Interviewer: The target is a DUF4926 domain-containing protein from Cyanophyceae: MKVKLYDQIQTLVDVSSDFNDRPIPSGTIGTIVECYTHPEEGYAVDLRIANPALIGEATYENVILQPEQFIVIPQPAKIIAS

The starting antibody Fv, numbered sequentially along each chain, is: VH: QVQLQQSGAELVKPGASVKLSCKASGYDFTDSNMYWVKQRPGQGLEWIGEIIILLGVTNFNEKFKSKATLTVDKSSSTAYMQLSSLTSEDSAVYYCTRRRNPDYWGQGTLVTVSA VL: DIQMTQSPASLSVSVGETVTITCRASENIHGKLAWYQQKQGKSPQLLVYAASNLADGVPSRFSGSGSGTQYSLKINSLQSEDFGSYYCQHYSVLSRTFGGGTKLEIK

Computed backbone of the complex, before any changes:
């Protein structure tokens, strides 16, 4: 199964945060926003982080994931025109 | 205990290149990205680009895409930025920084381009 | 590219006053905004991330707010150590654009 832009994913590991000592826990949902193939395969992912102290219901943090660190969540409806 | 130690000041001629270094200690070098920031004297901060150390991927501010080259040496935990075809517009302090809270910045490297 | 417009460019205030600095993004940045403080002759330091979270060790007189394209940093009851320059920054893996900065000077 190929990973592509705007796929929804769920993390399989705790992920380091840019701005926080507390890791972003495994099971966090995110959206693929960039795909890298060279020199190494990897993905930029916009992870949705619930934060009750913020306006609205969540914040988002961009992180880098390797392919083994997440699974793609199947979507029943078309998300992006192909 | 996290430290980013940058190389010393550079005085260079227009048209030359310079390679700046940023040595990291006190953390797992591949666990975060390194990014570089320009600050001209008395001016604001300008993002140059980043290297995704885990993947070896670089991302640049379009303004700097043909000016800067970012590399790393994982064995020495050192990031490098090469600036090419220097002009007076490149005279600035250059910082390396890693993502964290609290954040960690190098002390800055002054580059002076003078005929 | 996302443009960040920061205002005011400079501000002259006295110790004890309350200051608000604003930053406008050219498009919705979904709260992916940081604030930095830079004191004269020093490296910048993170104050706020994710629009409203204080970085560790930052005094509670600082607060960030906003959503969408409009964001603010508020400094209640200014202290003498708060003078310096302040920058907003939108951040993503694709772009990390700073605002033009606000120089906060003693009146």
């Amino acid at each position: 199964m190929k990973v592509k832009l705007y796929d929804q994913i769920q993390t399989l590991v705790d992920v380091s945060s840019d701005f926080n000592d507390r890791p972003i826990p495994s099971g966090t949902i995110g959206t693929i926003v960039e795909c890298y193939t060279h020199p190494e395969e990897g993905y930029a992912v916009d992870l949705r982080i619930a934060n009750p102290a913020l306006i609205g219901e969540a914040t988002y943090e961009n992180v880098i994931l390797q392919p083994e660190q997440f699974i793609v969540i199947p979507q029943p409806a078309k998300i992006i025109a192909s | 205990q996290v430290q980013l130690q940058q190389s010393g000041a550079e005085l260079v001629k227009p048209g030359a290149s310079v390679k700046l270094s940023c040595k990291a200690s006190g953390y797992d070098f591949t666990d975060s990205n390194m990014y570089w920031v320009k600050q001209r004297p008395g001016q604001g901060l300008e993002w140059i680009g980043e290297i995704i150390i885990l993947l070896g991927v670089t991302n640049f501010n379009e303004k700097f895409k043909s000016k800067a080259t970012l590399t790393v040496d994982k064995s020495s935990s050192t990031a490098y930025m090469q600036l090419s075809s220097l002009t007076s517009e490149d005279s600035a302090v250059y910082y390396c920084t890693r993502r964290r809270n609290p954040d960690y910045w190098g002390q800055g490297t002054l580059v002076t381009v003078s005929a | 590219d996302i443009q960040m417009t920061q205002s005011p460019a400079s501000l002259s205030v006295s110790v004890g006053e309350t200051v608000t600095i604003t930053c406008r993004a050219s498009e919705n940045i979904h709260g992916k905004l940081a604030w930095y403080q830079q004191k004269q002759g020093k490296s910048p330091q993170l104050l706020v991330y994710a629009a409203s979270n204080l970085a560790d060790g930052v005094p509670s007189r600082f607060s960030g707010s906003g959503s969408g394209t409009q964001y603010s940093l508020k400094i209640n009851s200014l202290q003498s150590e708060d003078f310096g320059s302040y920058y907003c920054q939108h951040y993503s893996v694709l772009s990390r654009t700073f605002g033009g900065g606000t120089k906060l000077e003693i009146k």

What is the site like?

Designer: The target's strands present Tyr36 and Ile64 alongside acidic Glu34 and Asp46, while a loop carries Phe19 between Asp18 and Asp21. All structures and outcomes here are a model's predictions, plausible but unmeasured.

Interviewer: How does binding shift with light-chain Lys32 to Leu and Leu94 to Lys?

Designer: Downward, by prediction. Leu32 gives up a salt bridge to target Asp46 and only grazes Tyr60. Lys94 loses leucine's contact with target Glu34 and finds no lasting partner.

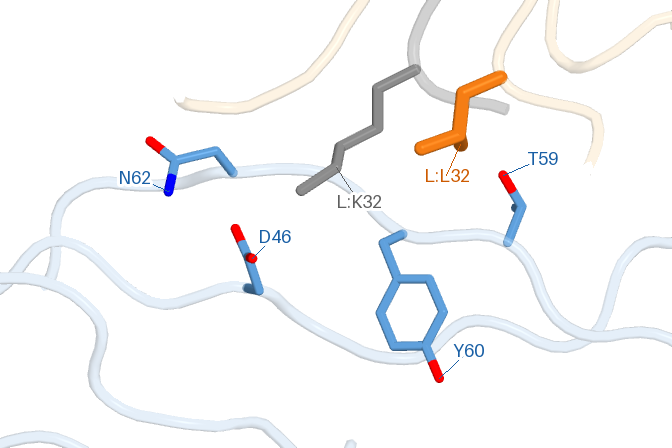
Light-chain Lys32 to Leu is shown near target Asp46 and Tyr60, with the old side chain gray, the new orange and the target blue. Only one of the repeated predictions is pictured each time, with dashes for its possible hydrogen bonds; some don't hold up in repeat predictions, and the text doesn't count them.

Interviewer: Suppose we swap heavy-chain Leu55 to Gln and Asn101 to Gln. Is the binder poorer?

Designer: Yes, predicted to be far poorer. Leu55 rests against target Glu40, Gly42 and Ile64, and Asn101 hydrogen-bonds to target Phe19's backbone. The mutant cannot be placed reliably, so its contacts are unknown.

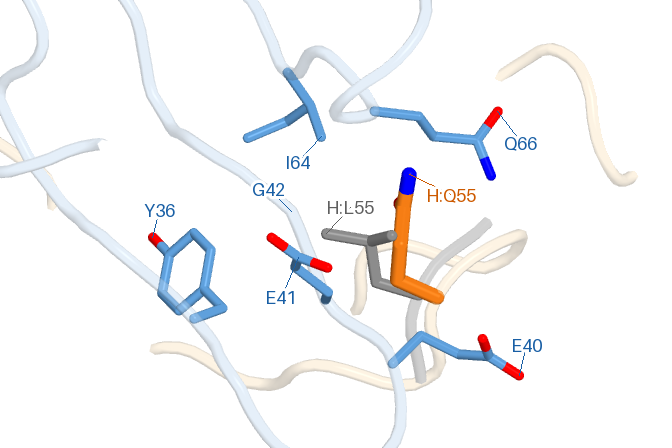
Heavy-chain Leu55 to Gln is overlaid on the earlier pose near target Glu40, Gly42 and Ile64.

Interviewer: Are heavy-chain Leu54 to Ile and light-chain Leu94 to Lys likely to reinforce the interaction?

Designer: Yes, reinforcement is predicted, and this mutant becomes the incumbent. Ile54 keeps leucine's contact with target Gln66, while Lys94 this time adds a salt bridge to target Glu34. Heavy-chain Leu55 gains a backbone hydrogen bond with target Glu40. The charge pairing plausibly helps, though neither swap is isolated.

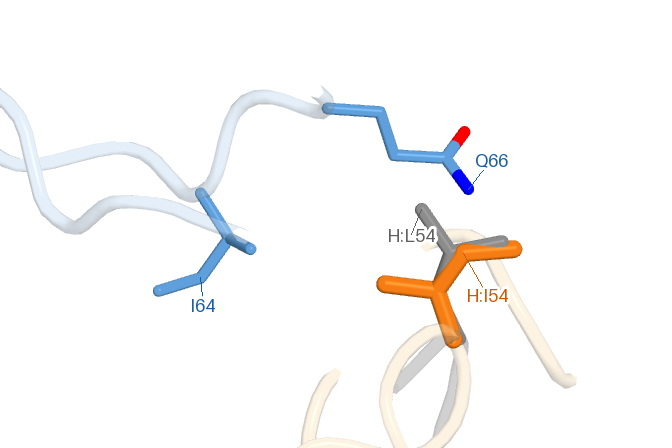
Heavy-chain Leu54 to Ile appears beside target Ile64 and Gln66.

Interviewer: Does binding shift with heavy-chain Ile52 to Leu and Leu55 to Tyr, plus light-chain Tyr91 to Glu and Lys94 to Tyr?

Designer: Predicted binding falls steeply. The swaps alter residues that cover target Tyr36, Ile64 and Phe19 and remove the charge facing Glu34. No dependable pose emerges to show which matters most.

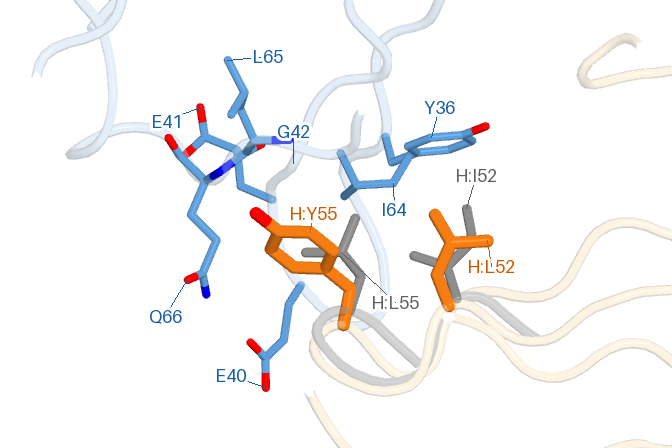
Heavy-chain Leu55 to Tyr and Ile52 to Leu are overlaid on the earlier pose near target Tyr36 and Ile64.

Interviewer: Would heavy-chain Asn59 to Ser and Arg99 to Lys make a poorer binder?

Designer: No, it is modelled as about equal, so the incumbent stays. Ser59 loses only a glancing touch on target Tyr36, and Lys99 lies against target Asp18 as arginine does.

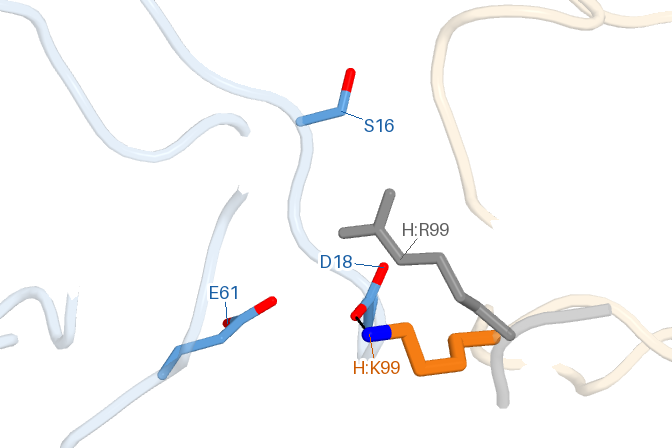
Heavy-chain Arg99 to Lys appears near target Ser16 and Asp18.

Interviewer: Do heavy-chain Pro102 to Phe and light-chain Val93 to Phe strengthen the interaction?

Designer: They are expected to, and both join the incumbent. In CDR-L3, Val93 meets only target Glu34, whereas the larger ring also reaches Val33 and Asn62. Phe102 makes no stable contact but may reshape CDR-H3, where heavy-chain Arg99 and Arg100 gain salt bridges to target Asp21 and Asp18, respectively. Some backbone hydrogen bonds disappear, as does light-chain Lys32's bridge to target Asp46.

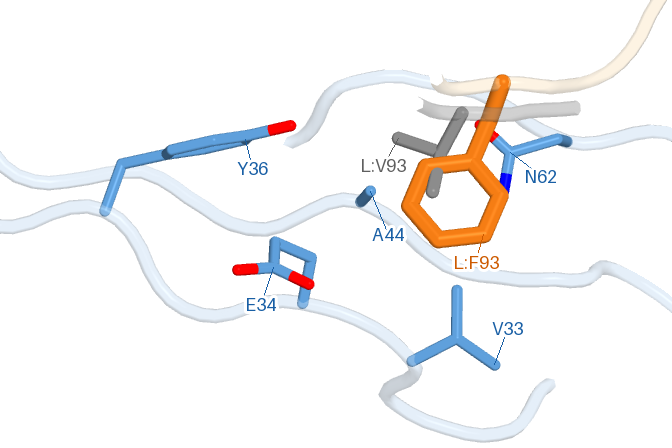
Light-chain Val93 to Phe appears with target Val33, Glu34 and Asn62.

Interviewer: What shift, if any, follows heavy-chain Gly56 to Arg and light-chain Tyr49 to Trp?

Designer: Essentially none is predicted, and neither is kept. Arg56 adds a salt bridge to target Glu40, while Trp49 stays against target Phe19 but loses tyrosine's hydrogen bond to its backbone. These changes may cancel.

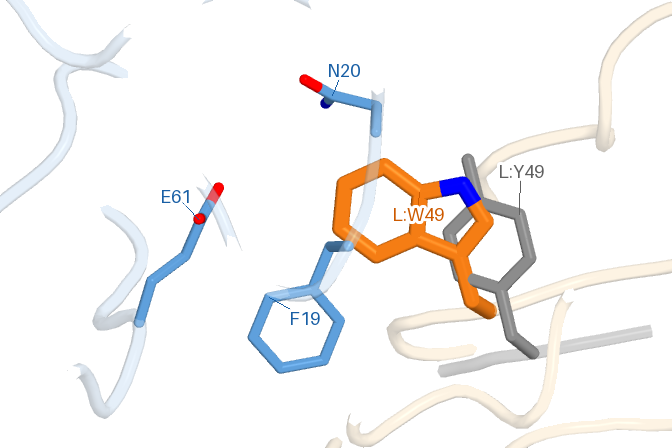
Light-chain Tyr49 to Trp appears beside target Phe19 and Asn20.

Interviewer: Suppose the swaps are heavy-chain Ile52 to Val and light-chain Tyr49 to Lys. Does binding suffer?

Designer: Yes, severely, in the model. The shorter Val52 retains target Ile64 but loses Tyr36. Lys49 keeps the bond to target Phe19's backbone without the ring's packing. Heavy-chain Arg99 also loses its bridge to target Asp21.

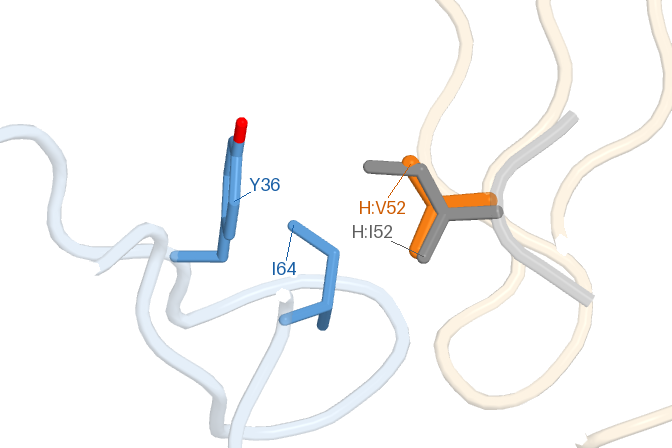
Heavy-chain Ile52 to Val appears with target Tyr36 and Ile64.

Interviewer: Is reinforcement likely from heavy-chain Asp31 to Phe, Leu55 to Pro and Asn101 to Gly, with light-chain Phe93 to Val?

Designer: No, predicted binding is badly undermined. Phe31 forfeits the hydrogen bond to target Ser16, Pro55 leaves target Gly42 and Ile64, and Gly101 no longer touches target Phe19. Val93 loses the ring's contacts too, so blame cannot be assigned to one swap.

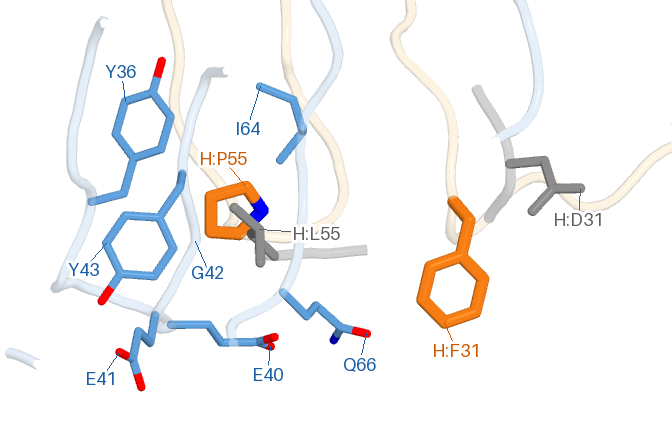
Heavy-chain Leu55 to Pro and Asp31 to Phe appear with target Tyr36, Glu40, Ile64 and Gln66.

Interviewer: How does binding respond to heavy-chain Gly56 to Asn and light-chain Tyr49 to Arg?

Designer: It is computed to weaken. Asn56 makes fuller contact with target Pro39, and Arg49 preserves both packing and hydrogen bonding at target Phe19. Light-chain Phe93 slips off target Asn62, but otherwise the contacts explain little.

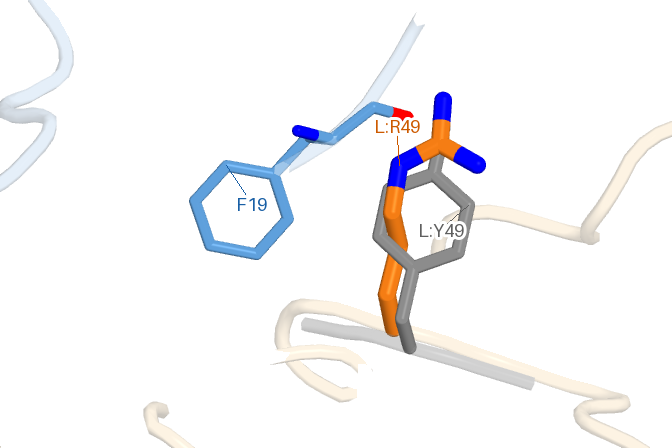
Light-chain Tyr49 to Arg appears beside target Phe19.

Interviewer: With heavy-chain Ile54 to Tyr and light-chain Phe93 to Thr, would the binder be poorer?

Designer: Yes, much poorer, by prediction. Tyr54 adds a hydrogen bond to target Gln66, but the small Thr93 leaves target Val33, Glu34 and Asn62, and heavy-chain Arg100 loses its bridge to target Asp18. The losses seem to outweigh the new bond.

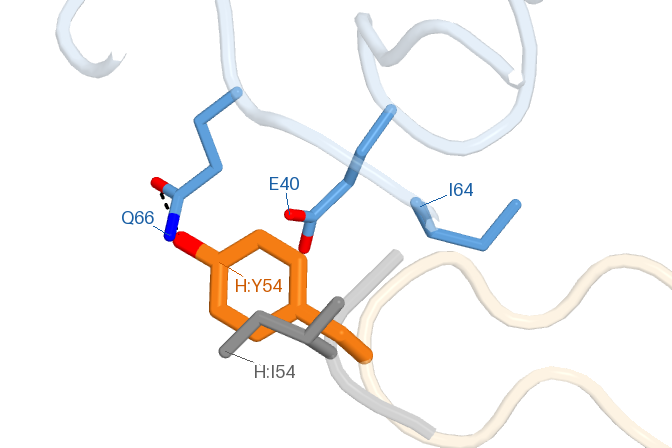
Heavy-chain Ile54 to Tyr appears with target Glu40, Ile64 and Gln66.

Interviewer: Might heavy-chain Ile52 to Val and Arg100 to Gly reinforce binding?

Designer: No, they are expected to undermine it. Val52 again misses target Tyr36. Gly100 keeps a backbone hydrogen bond to target Asp18, but without a side chain it loses the salt bridge and all contact with target Asn62.

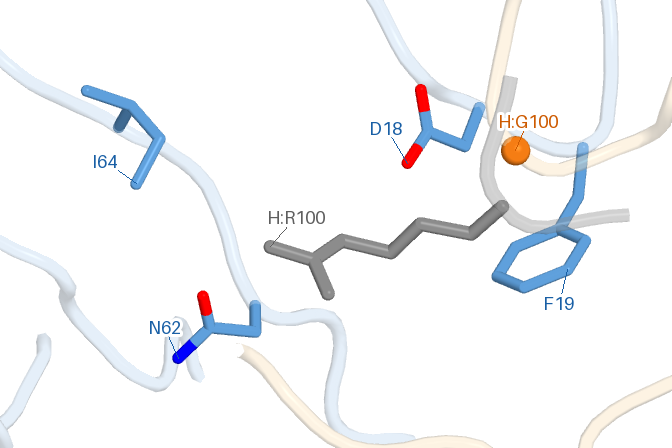
Heavy-chain Arg100 to Gly appears near target Asp18 and Asn62.

Interviewer: Where does binding go with heavy-chain Leu55 to Asn, Val57 to Pro and Arg100 to Gln, plus light-chain Phe93 to Val?

Designer: Sharply downward, the model predicts. Asn55 trades packing against target Tyr36, Gly42 and Ile64 for hydrogen bonds to Glu40, while Pro57 still touches target Tyr36. Neutral Gln100 bonds to target Asp18 without a salt bridge, and Val93 reaches only target Val33. Polar contacts apparently cannot replace the lost packing and charge.

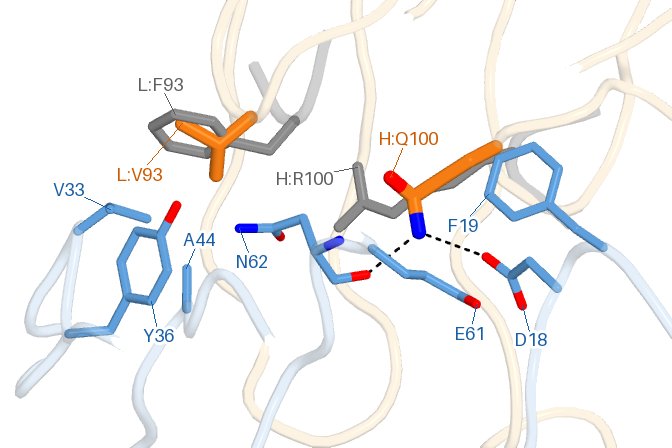
Heavy-chain Arg100 to Gln and light-chain Phe93 to Val appear with target Asp18, Val33 and Asn62.

Interviewer: Suppose we take light-chain Tyr49 to Phe and Phe93 to Tyr. Is that poorer?

Designer: No, predicted binding is about the same, and the incumbent stands. Phe49 loses its hydrogen bond but still lies against target Phe19, and Tyr93 covers the same patch as phenylalanine. The rings seem to matter more than the hydroxyls.

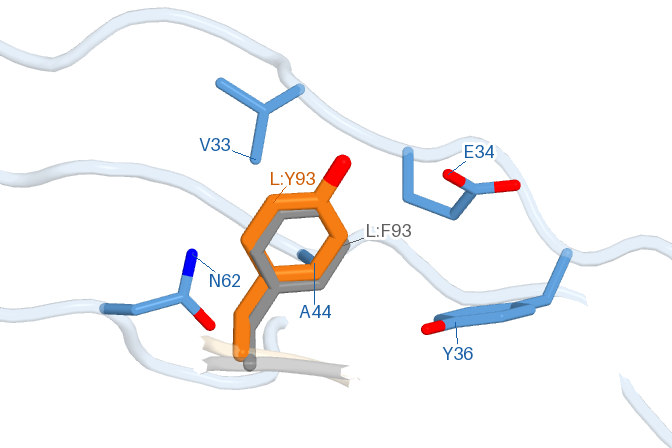
Light-chain Phe93 to Tyr appears with target Val33, Glu34 and Asn62.

Interviewer: Is the interaction likely reinforced by heavy-chain Asn101 to Gly and Asp103 to Ala, with light-chain Lys32 to Leu and Asn53 to Ile?

Designer: Yes, it is predicted to strengthen, and all four are kept. Ile53 makes a hydrophobic contact with target Leu54 that asparagine lacks, and nearby light-chain Ala50 meets target Thr59. Gly101 gives up target Asp18 and Phe19, while position 103 has no lasting contact either way. Leu32 merely brushes target Thr59 and Tyr60, but the lysine's salt bridge is already gone, which may make this swap cheaper than before. No single swap can claim the gain.

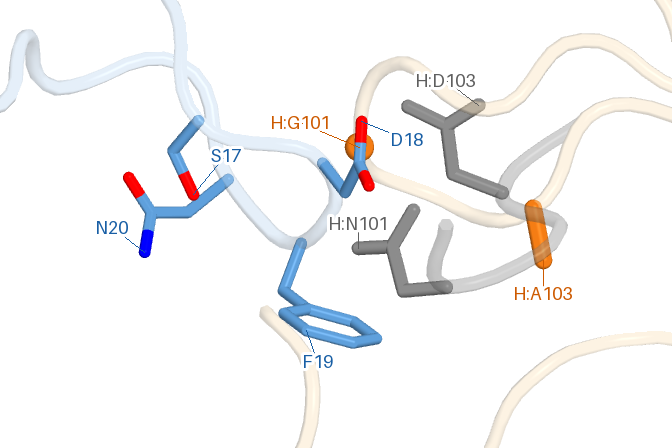
Heavy-chain Asn101 to Gly and Asp103 to Ala appear near target Asp18 and Phe19, with the old binder overlaid on the new pose.

Interviewer: Which design is best overall?

Designer: That mutant, predicted to bind far better than the start: VH: QVQLQQSGAELVKPGASVKLSCKASGYDFTDSNMYWVKQRPGQGLEWIGEIIIILGVTNFNEKFKSKATLTVDKSSSTAYMQLSSLTSEDSAVYYCTRRRGFAYWGQGTLVTVSA VL: DIQMTQSPASLSVSVGETVTITCRASENIHGLLAWYQQKQGKSPQLLVYAASILADGVPSRFSGSGSGTQYSLKINSLQSEDFGSYYCQHYSFKSRTFGGGTKLEIK

It carries heavy-chain Ile54, Gly101, Phe102 and Ala103, and light-chain Leu32, Ile53, Phe93 and Lys94. In its confidently modelled interface, Phe102 now rests against target Asn20 and Asp21.

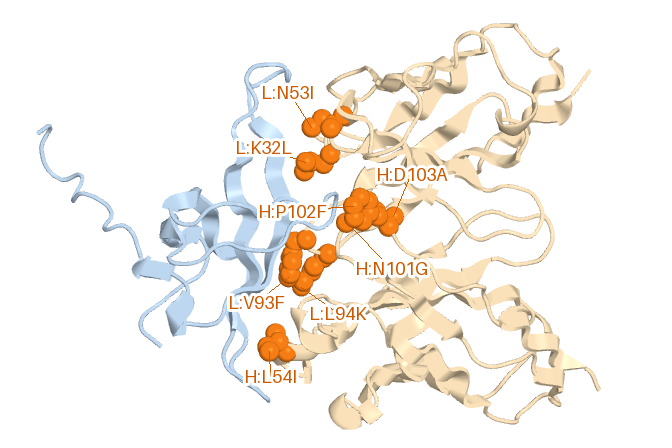
The final complex shows the target pale blue, the binder pale orange and the changed side chains as orange spheres.

Interviewer: What does this target want from a binder?

Designer: The predictions favor aliphatic side chains at heavy-chain 52, 55 and 57, covering the target's Tyr36 and Ile64 patch. On the light chain, they favor rings at 49 and 91 around target Phe19, Phe or Tyr at 93 over target Val33, Glu34 and Asn62, lysine at 94 facing target Glu34, and perhaps a hydrophobic residue at 53 for target Leu54.

They discourage shrinking light-chain 93 or heavy-chain 52, placing positive charge at light-chain 49, and replacing heavy-chain Leu55 or Arg100. Because every mutant combines swaps, each preference remains an inference.